Client: What surface does this 72-residue minibinder cover on FlbT, a probable flagellum biosynthesis repressor from Hyphomicrobiales?

Target: MKSTFKISLKANEKIYINGAVLRVDRKTAIEILNDVNFLLENHILQASDATTPLKQLYFIVQIMLMAPNETDPAMVVYKNQMPGLLAAFENEHILSELKDIDRMVHQKMYFEAMRSTRALFPLEAQILASAPSTEMPMAESEFMGANRMAMR

Starting binder: MIKELLEELLEVQEKLLKKFIEKYKEFLEEIEEEGEEDEEENEEKKKRYEKMIKVLEKDYENNKEVVKKYFQ

This is the structural model for those sequences.
């Protein structure tokens, strides 16, 4: 059974599909009937927002999705950064997902890789908040789940 | 277009590295004031900071080389 995606686009909203950029002139529903790389405008990460290690990974894979015929420089950056990510995180779920993401990227499954990376953002935020910041992270009671997992 | 996107990423990488170094220095000042309390937890956090900073430094330097190689 093939995967399908039903997408509603607002008027003037863009979708990136396999290197093409499409814009609709009115509210439109489309159904993608097979596996292709696509990116909705609200899933695009700006470079200025790539402010964590996993958001930088997302942004690098995004470049490969948006320019699939010119991926060599972004792929070198990706290959240089992935080992550091695997070394820096101790959370087992993040490590397991990073290995799956790596497989997806090498299979040119950029959309799936981005989706899996995005799903890790809340957990990354919890882990990074346990390090000192300009604002106190969540109260210890709210934060304790992630800390106890990392310590155990 | 790819050059510009990677140069923007490089700029953000530099800012992120500087931010972590600054927060690491703040952390070291805090634990110096705490004395013996939470020594094992503090040593674990120290190791996390040092590892992350090392990773970010390597990423920044490697990305600079990629931009130079492919676009200069």
């Amino acid at each position: 059974m093939k995967s399908t995606f039903k997408i509603s686009l607002k008027a003037n909203e863009k979708i990136y599909i396999n290197g093409a950029v499409l814009r609709v002139d009115r509210k439109t529903a489309i159904e993608i009937l097979n596996d292709v790389n696509f990116l909705l405008e609200n899933h695009i990460l700006q470079a200025s927002d790539a402010t964590t290690p996993l958001k930088q990974l997302y942004f690098i894979v995004q470049i490969m999705l948006m320019a699939p015929n010119e991926t060599d420089p972004a792929m070198v950056v990706y290959k240089n950064q992935m080992p550091g990510l695997l070394a820096a995180f101790e959370n087992e779920h993040i490590l397991s997902e990073l290995k799956d993401i790596d497989r997806m990227v090498h299979q040119k499954m950029y959309f799936e890789a981005m989706r899996s990376t995005r799903a890790l953002f809340p957990l990354e935020a919890q882990i990074l908040a346990s390090a000192p910041s300009t604002e106190m992270p969540m109260a210890e009671s709210e934060f304790m789940g992630a800390n106890r997992m990392a310590m155990r | 277009m790819i050059k510009e996107l990677l140069e923007e990423l490089l700029e953000v990488q530099e800012k992120l590295l500087k931010k972590f170094i600054e927060k690491y220095k703040e952390f070291l000042e805090e634990i110096e004031e705490e004395g013996e309390e939470d020594e094992e937890e503090n040593e674990e956090k120290k190791k996390r900071y040092e590892k992350m900073i090392k990773v970010l430094e390597k990423d920044y330097e490697n990305n600079k080389e990629v931009v130079k190689k492919y676009f200069q």

Consultant: Mostly a helical face. The binder's first helix lays I2, L5, L6 and L9 against a greasy patch around target F59, I60 and I63, while binder Q13 hydrogen-bonds to target Q56 and Q81. Its second helix runs along the target from P73 to A88. Every structure and binding effect here is computed, not measured.

Client: Does L6I+K23R+E44M leave the binder's affinity intact?

Consultant: No, predicted affinity drops sharply. Binder L6 touches target I63 and P73, whereas isoleucine keeps only P73. The other two positions make no steady contact before or after. Branching near the backbone may fit this patch poorly, but no substitution is tested alone.

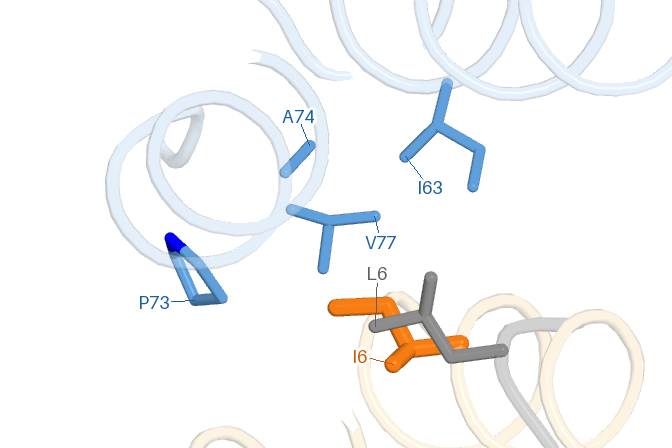
L6I beside target I63 and P73, with the old side chain gray, the new one orange and target residues blue. These views use one predicted model apiece and draw its polar contacts as dashes; the text counts only contacts that most of the models share.

Client: Assess whether K45R damages binding.

Consultant: It doesn't; modelled binding is stable. The lysine grazes target S130, and arginine merely brushes A131, S133 and T134, apparently too lightly to matter.

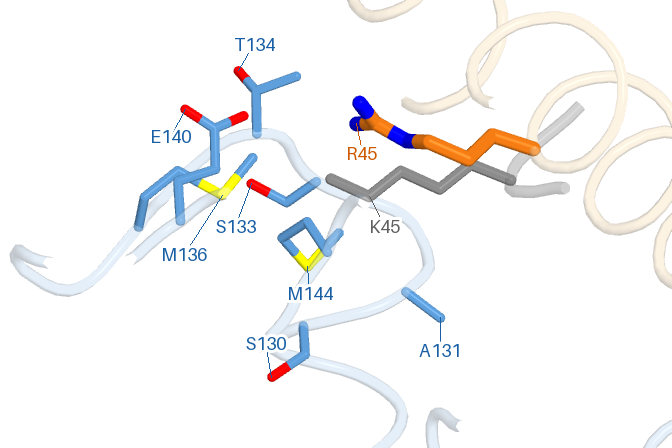
K45R near target S130, A131, S133 and T134.

Client: What does Y70E do to affinity?

Consultant: Lowers it, by prediction. The binder's tyrosine rests on target P73 and V76; glutamate loses V76, and the pose shifts. A charged side chain is probably a poor replacement for a ring on this nonpolar spot.

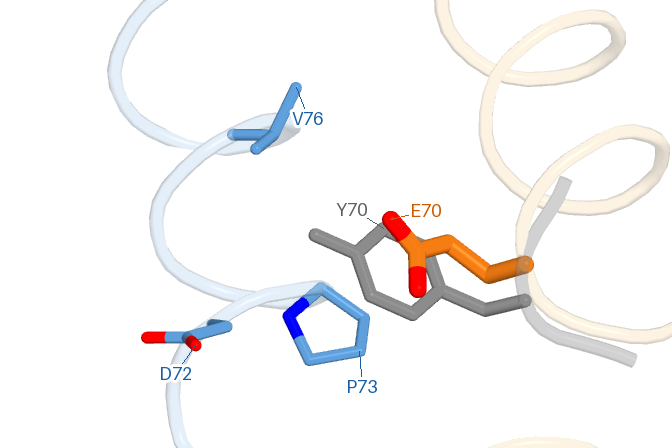
Y70E with target D72, P73 and V76.

Client: Explain what E8R+E44F+Y70Q does to binding.

Consultant: It severely impairs predicted binding, leaving no reliable pose to inspect. In the incumbent, our best design so far, E8 touches target A47, E44 has no steady partner, and Y70 covers target P73 and V76. Losing that ring again is a plausible cause, though the charge reversal at position 8 could contribute.

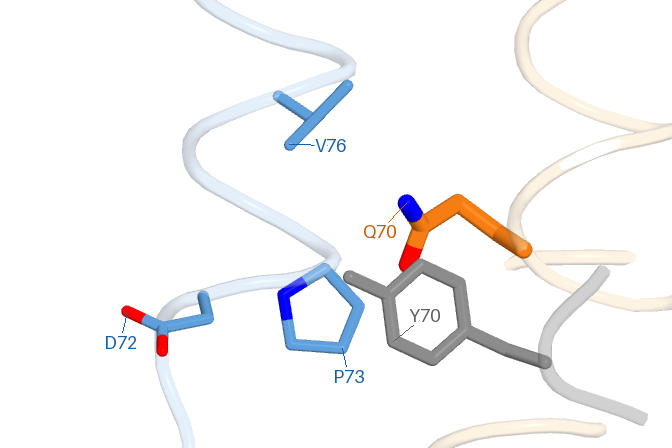
Y70Q with target D72, P73 and V76.

Client: Does L5F+L9F+Y49F reduce affinity?

Consultant: Yes, computed affinity decreases. Binder position 5 keeps target I63 but loses F59. Position 9 keeps Q56, F59 and I60 and adds V77, while position 49 stays marginal near P132. Binder Q13 also loses its hydrogen bond to target Q56. Two rings may crowd the patch, but their effects can't be separated.

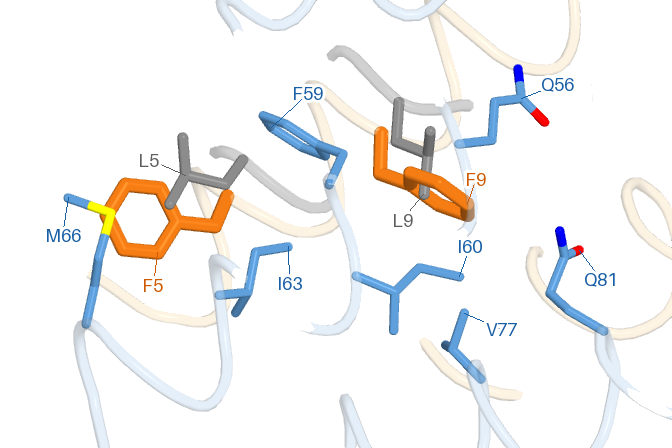
L5F and L9F among target Q56, F59, I60, I63 and V77.

Client: Does N42D leave affinity intact?

Consultant: Yes, predicted affinity is intact. Neither side chain has a steady contact with the target, so the added charge presumably faces solvent.

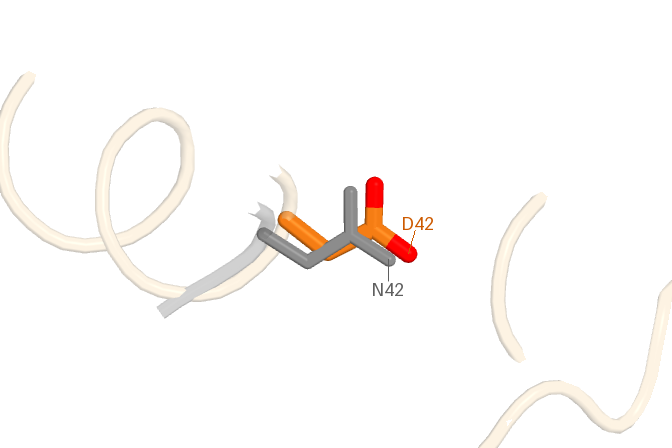
N42D, with no target residue close enough to draw.

Client: Assess whether L9N+E30F+E41I damages binding.

Consultant: It doesn't; binding is modelled as stable. The asparagine gives up target I60, keeps F59 and hydrogen-bonds to Q56, while binder Q13 loses both its hydrogen bonds. Binder F30 only skims target T134, and position 41 stays out of contact. New links from binder L16 to target P53, and binder N63 to target V77 and Q81, may compensate.

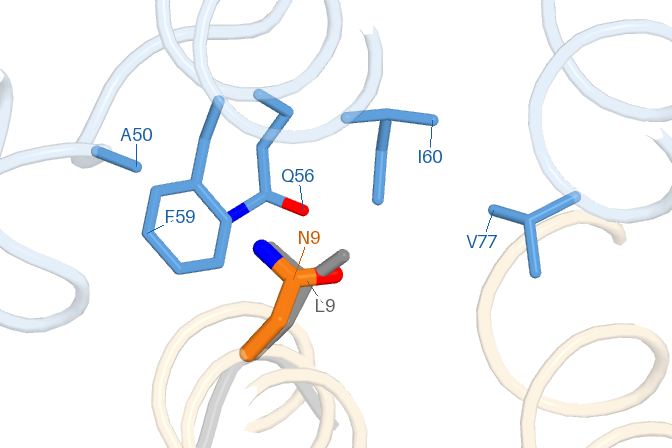
L9N with target Q56, F59 and I60.

Client: What does D59I do to affinity?

Consultant: Nothing meaningful; predicted affinity holds steady. Isoleucine leans on target Q81 just as aspartate does, and gains and losses elsewhere seem to cancel. The binder's negative charge here looks dispensable.

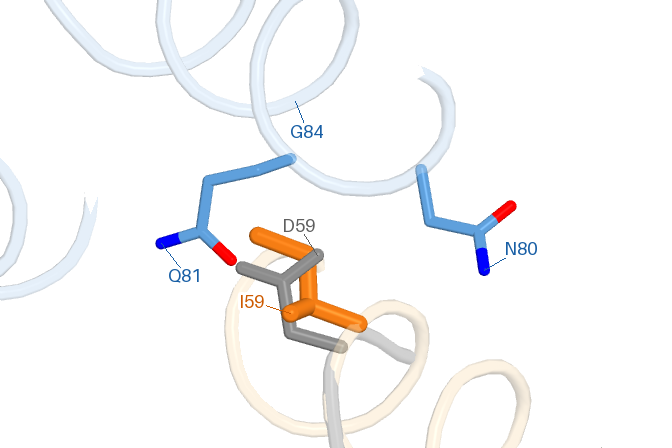
D59I beside target N80, Q81 and G84.

Client: Explain what K51R does to binding.

Consultant: It leaves computed binding essentially unchanged. Arginine preserves the lysine's hydrogen bond to the backbone of target A87 and its contact with A88, adding packing on A87 and a salt bridge to E90. Exposed ion pairs often gain little because water competes, which may apply here.

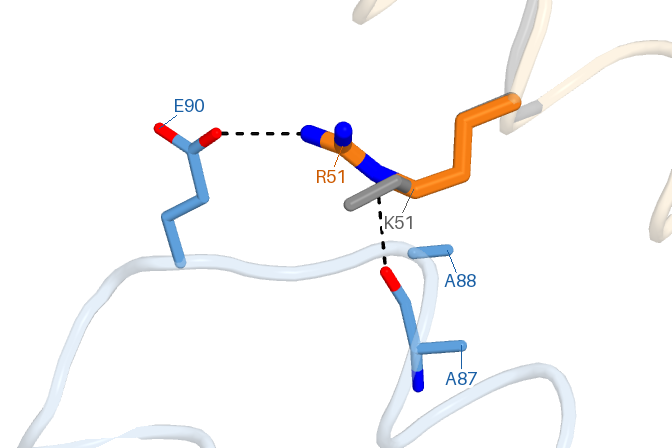
K51R with target A87, A88 and E90.

Client: Does M52Y reduce affinity?

Consultant: No, predicted affinity increases, and this mutant becomes the incumbent. Methionine touches target P53 and A88; tyrosine keeps P53 and trades A88 for M136 and P137. The pose shifts, with binder K19 forming a salt bridge to target E135 and binder F20 settling against that same residue. The broad ring probably suits these proline and methionine surfaces, bringing a further stretch of the target into the interface.

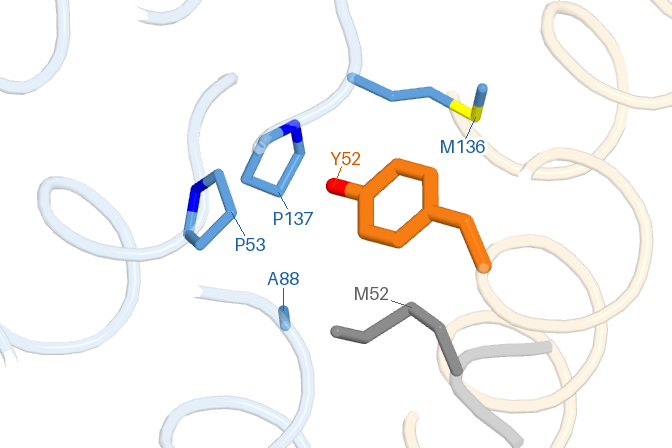
M52Y with target P53, A88, M136 and P137.

Client: Does I2E+L5T+K51S leave the new incumbent's affinity intact?

Consultant: No, predicted affinity plunges, and no trustworthy pose emerges. In the incumbent, I2 contacts target I63, A67 and E70, L5 contacts target F59 and I63, and K51 only grazes the target. Polar groups on the greasy patch, including an acid near target E70, are the likeliest culprits, although none is isolated.

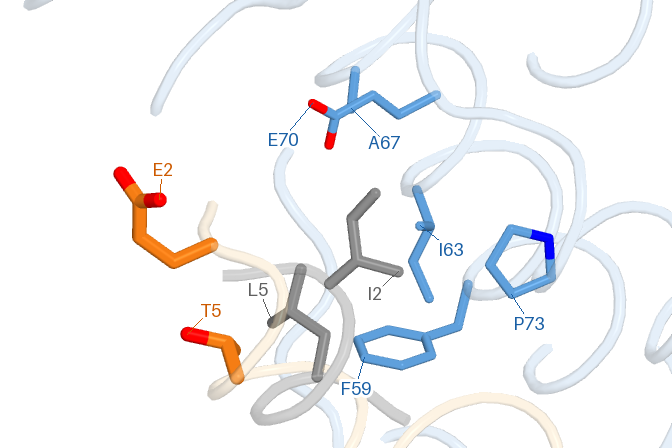
I2E and L5T laid onto the earlier design's pose, near target F59, I63, A67 and E70.

Client: Assess whether D59N damages binding.

Consultant: It does; modelled binding suffers badly. Asparagine still touches target Q81, but the pose shifts: binder K19 and F20 lose target E135, and binder N63 loses its hydrogen bond to Q81. The local contact doesn't explain this. Nor does lost charge alone, since isoleucine is tolerated here, albeit in the starting design.

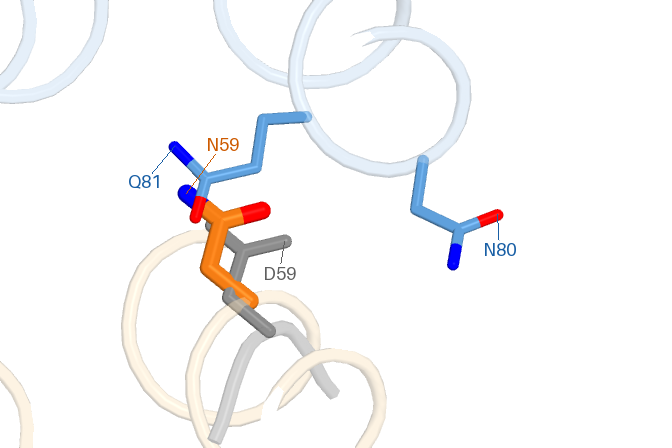
D59N beside target N80 and Q81.

Client: What does I2V+L5A+F71Y do to affinity?

Consultant: Raises it, in the predictions, making this the incumbent, with M52Y retained. Valine keeps target I63 and E70 but drops A67, and alanine still reaches target F59 and I63. Tyrosine keeps the phenylalanine's contact with target P73 and adds a hydrogen bond to target E70. Smaller nonpolar side chains may seat the helix more snugly while the hydroxyl secures the edge, but the credit belongs to the set.

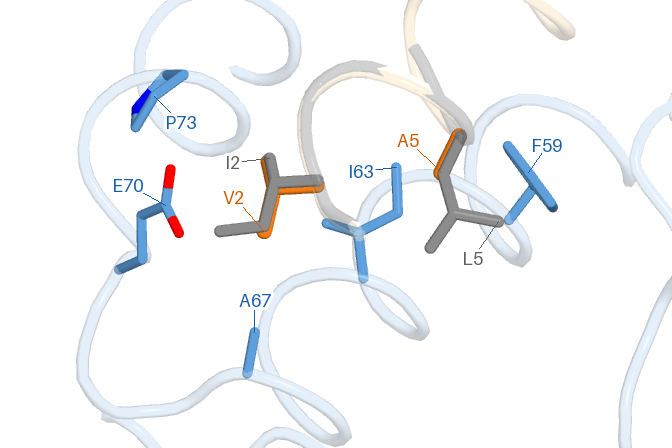
I2V and L5A with target F59, I63, A67 and E70.

Client: Explain what I31A+D59I+N62D does to binding.

Consultant: It leaves predicted binding about the same. Binder position 31 has no steady contact either way, while positions 59 and 62 stay on target Q81 and N80, respectively. The pose shifts, with binder L16 trading target T51 for T52 and P53, and binder F20 losing target E135. Losing that last contact is therefore not always costly.

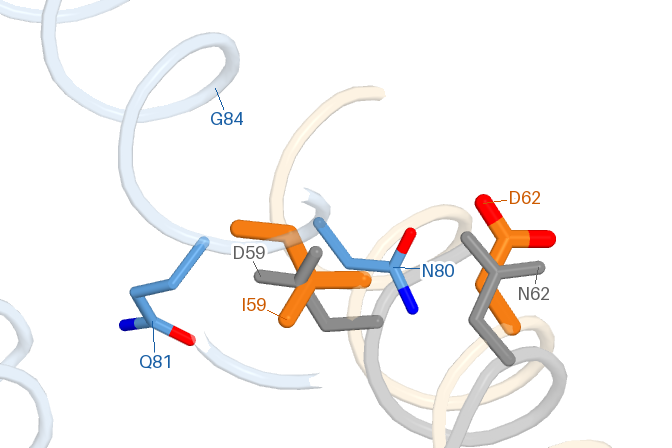
D59I and N62D beside target N80, Q81 and G84.

Client: Does K51R reduce affinity in this incumbent?

Consultant: No, computed affinity seems steady. Here lysine hydrogen-bonds to the backbone of target A87 and touches A87 and M138, whereas arginine holds no steady contact. Since neither adding nor removing contacts here changes the outcome, this position probably contributes little.

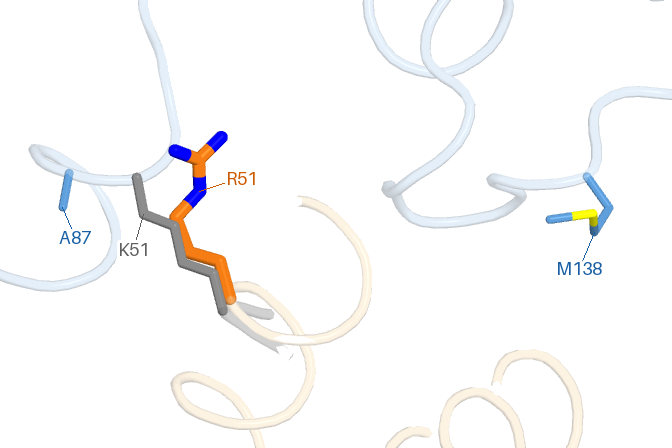
K51R near target A87 and M138.

Client: Does V66T leave affinity intact?

Consultant: Yes, predicted affinity is intact. The binder's valine covers target P73, V76 and V77. Threonine, similar in shape, loses P73 but hydrogen-bonds to target N80, as binder N63 now does too. That looks like an even exchange, so the incumbent stays.

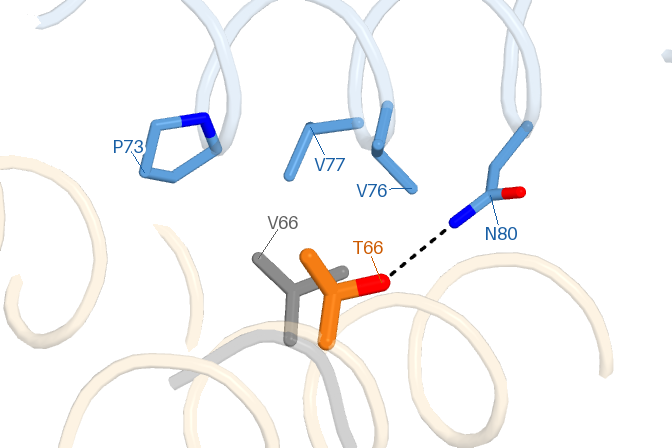
V66T with target P73, V76, V77 and N80.

Client: Which design is best overall?

Consultant: The one carrying I2V+L5A+M52Y+F71Y. It is predicted to bind far better than the start, with a confidently modelled interface.

Final binder: MVKEALEELLEVQEKLLKKFIEKYKEFLEEIEEEGEEDEEENEEKKKRYEKYIKVLEKDYENNKEVVKKYYQ

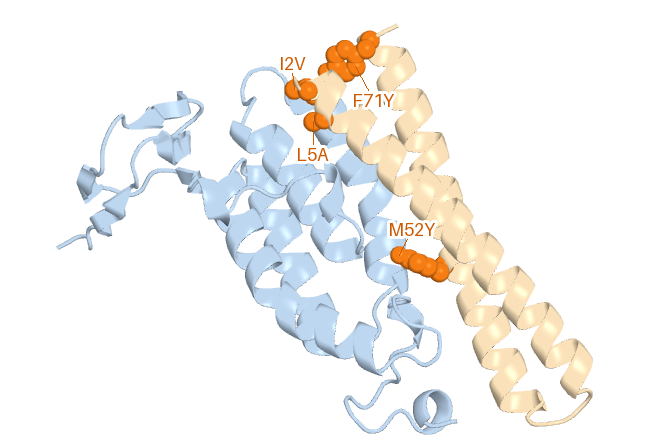
The final complex, with the target pale blue, the binder pale orange and side chains that differ from the start as orange spheres.

Client: What does this target want from a binder?

Consultant: The predictions favor compact nonpolar side chains at binder positions 2 and 5, against the patch around target F59 and I63, with leucines at 6 and 9 alongside. They favor tyrosines at three binder positions: 52, reaching target M136 and P137; 70, covering target P73 and V76; and 71, hydrogen-bonding to target E70. The support for 2, 5 and 71 comes from combined substitutions. There is some latitude at binder 42, 45, 51 and 66.

They disfavor glutamate at binder 70 and asparagine at 59, each tested alone. From combined mutants, and so less certainly, they also argue against polar residues at 2 and 5, paired phenylalanines at 5 and 9, and isoleucine at 6.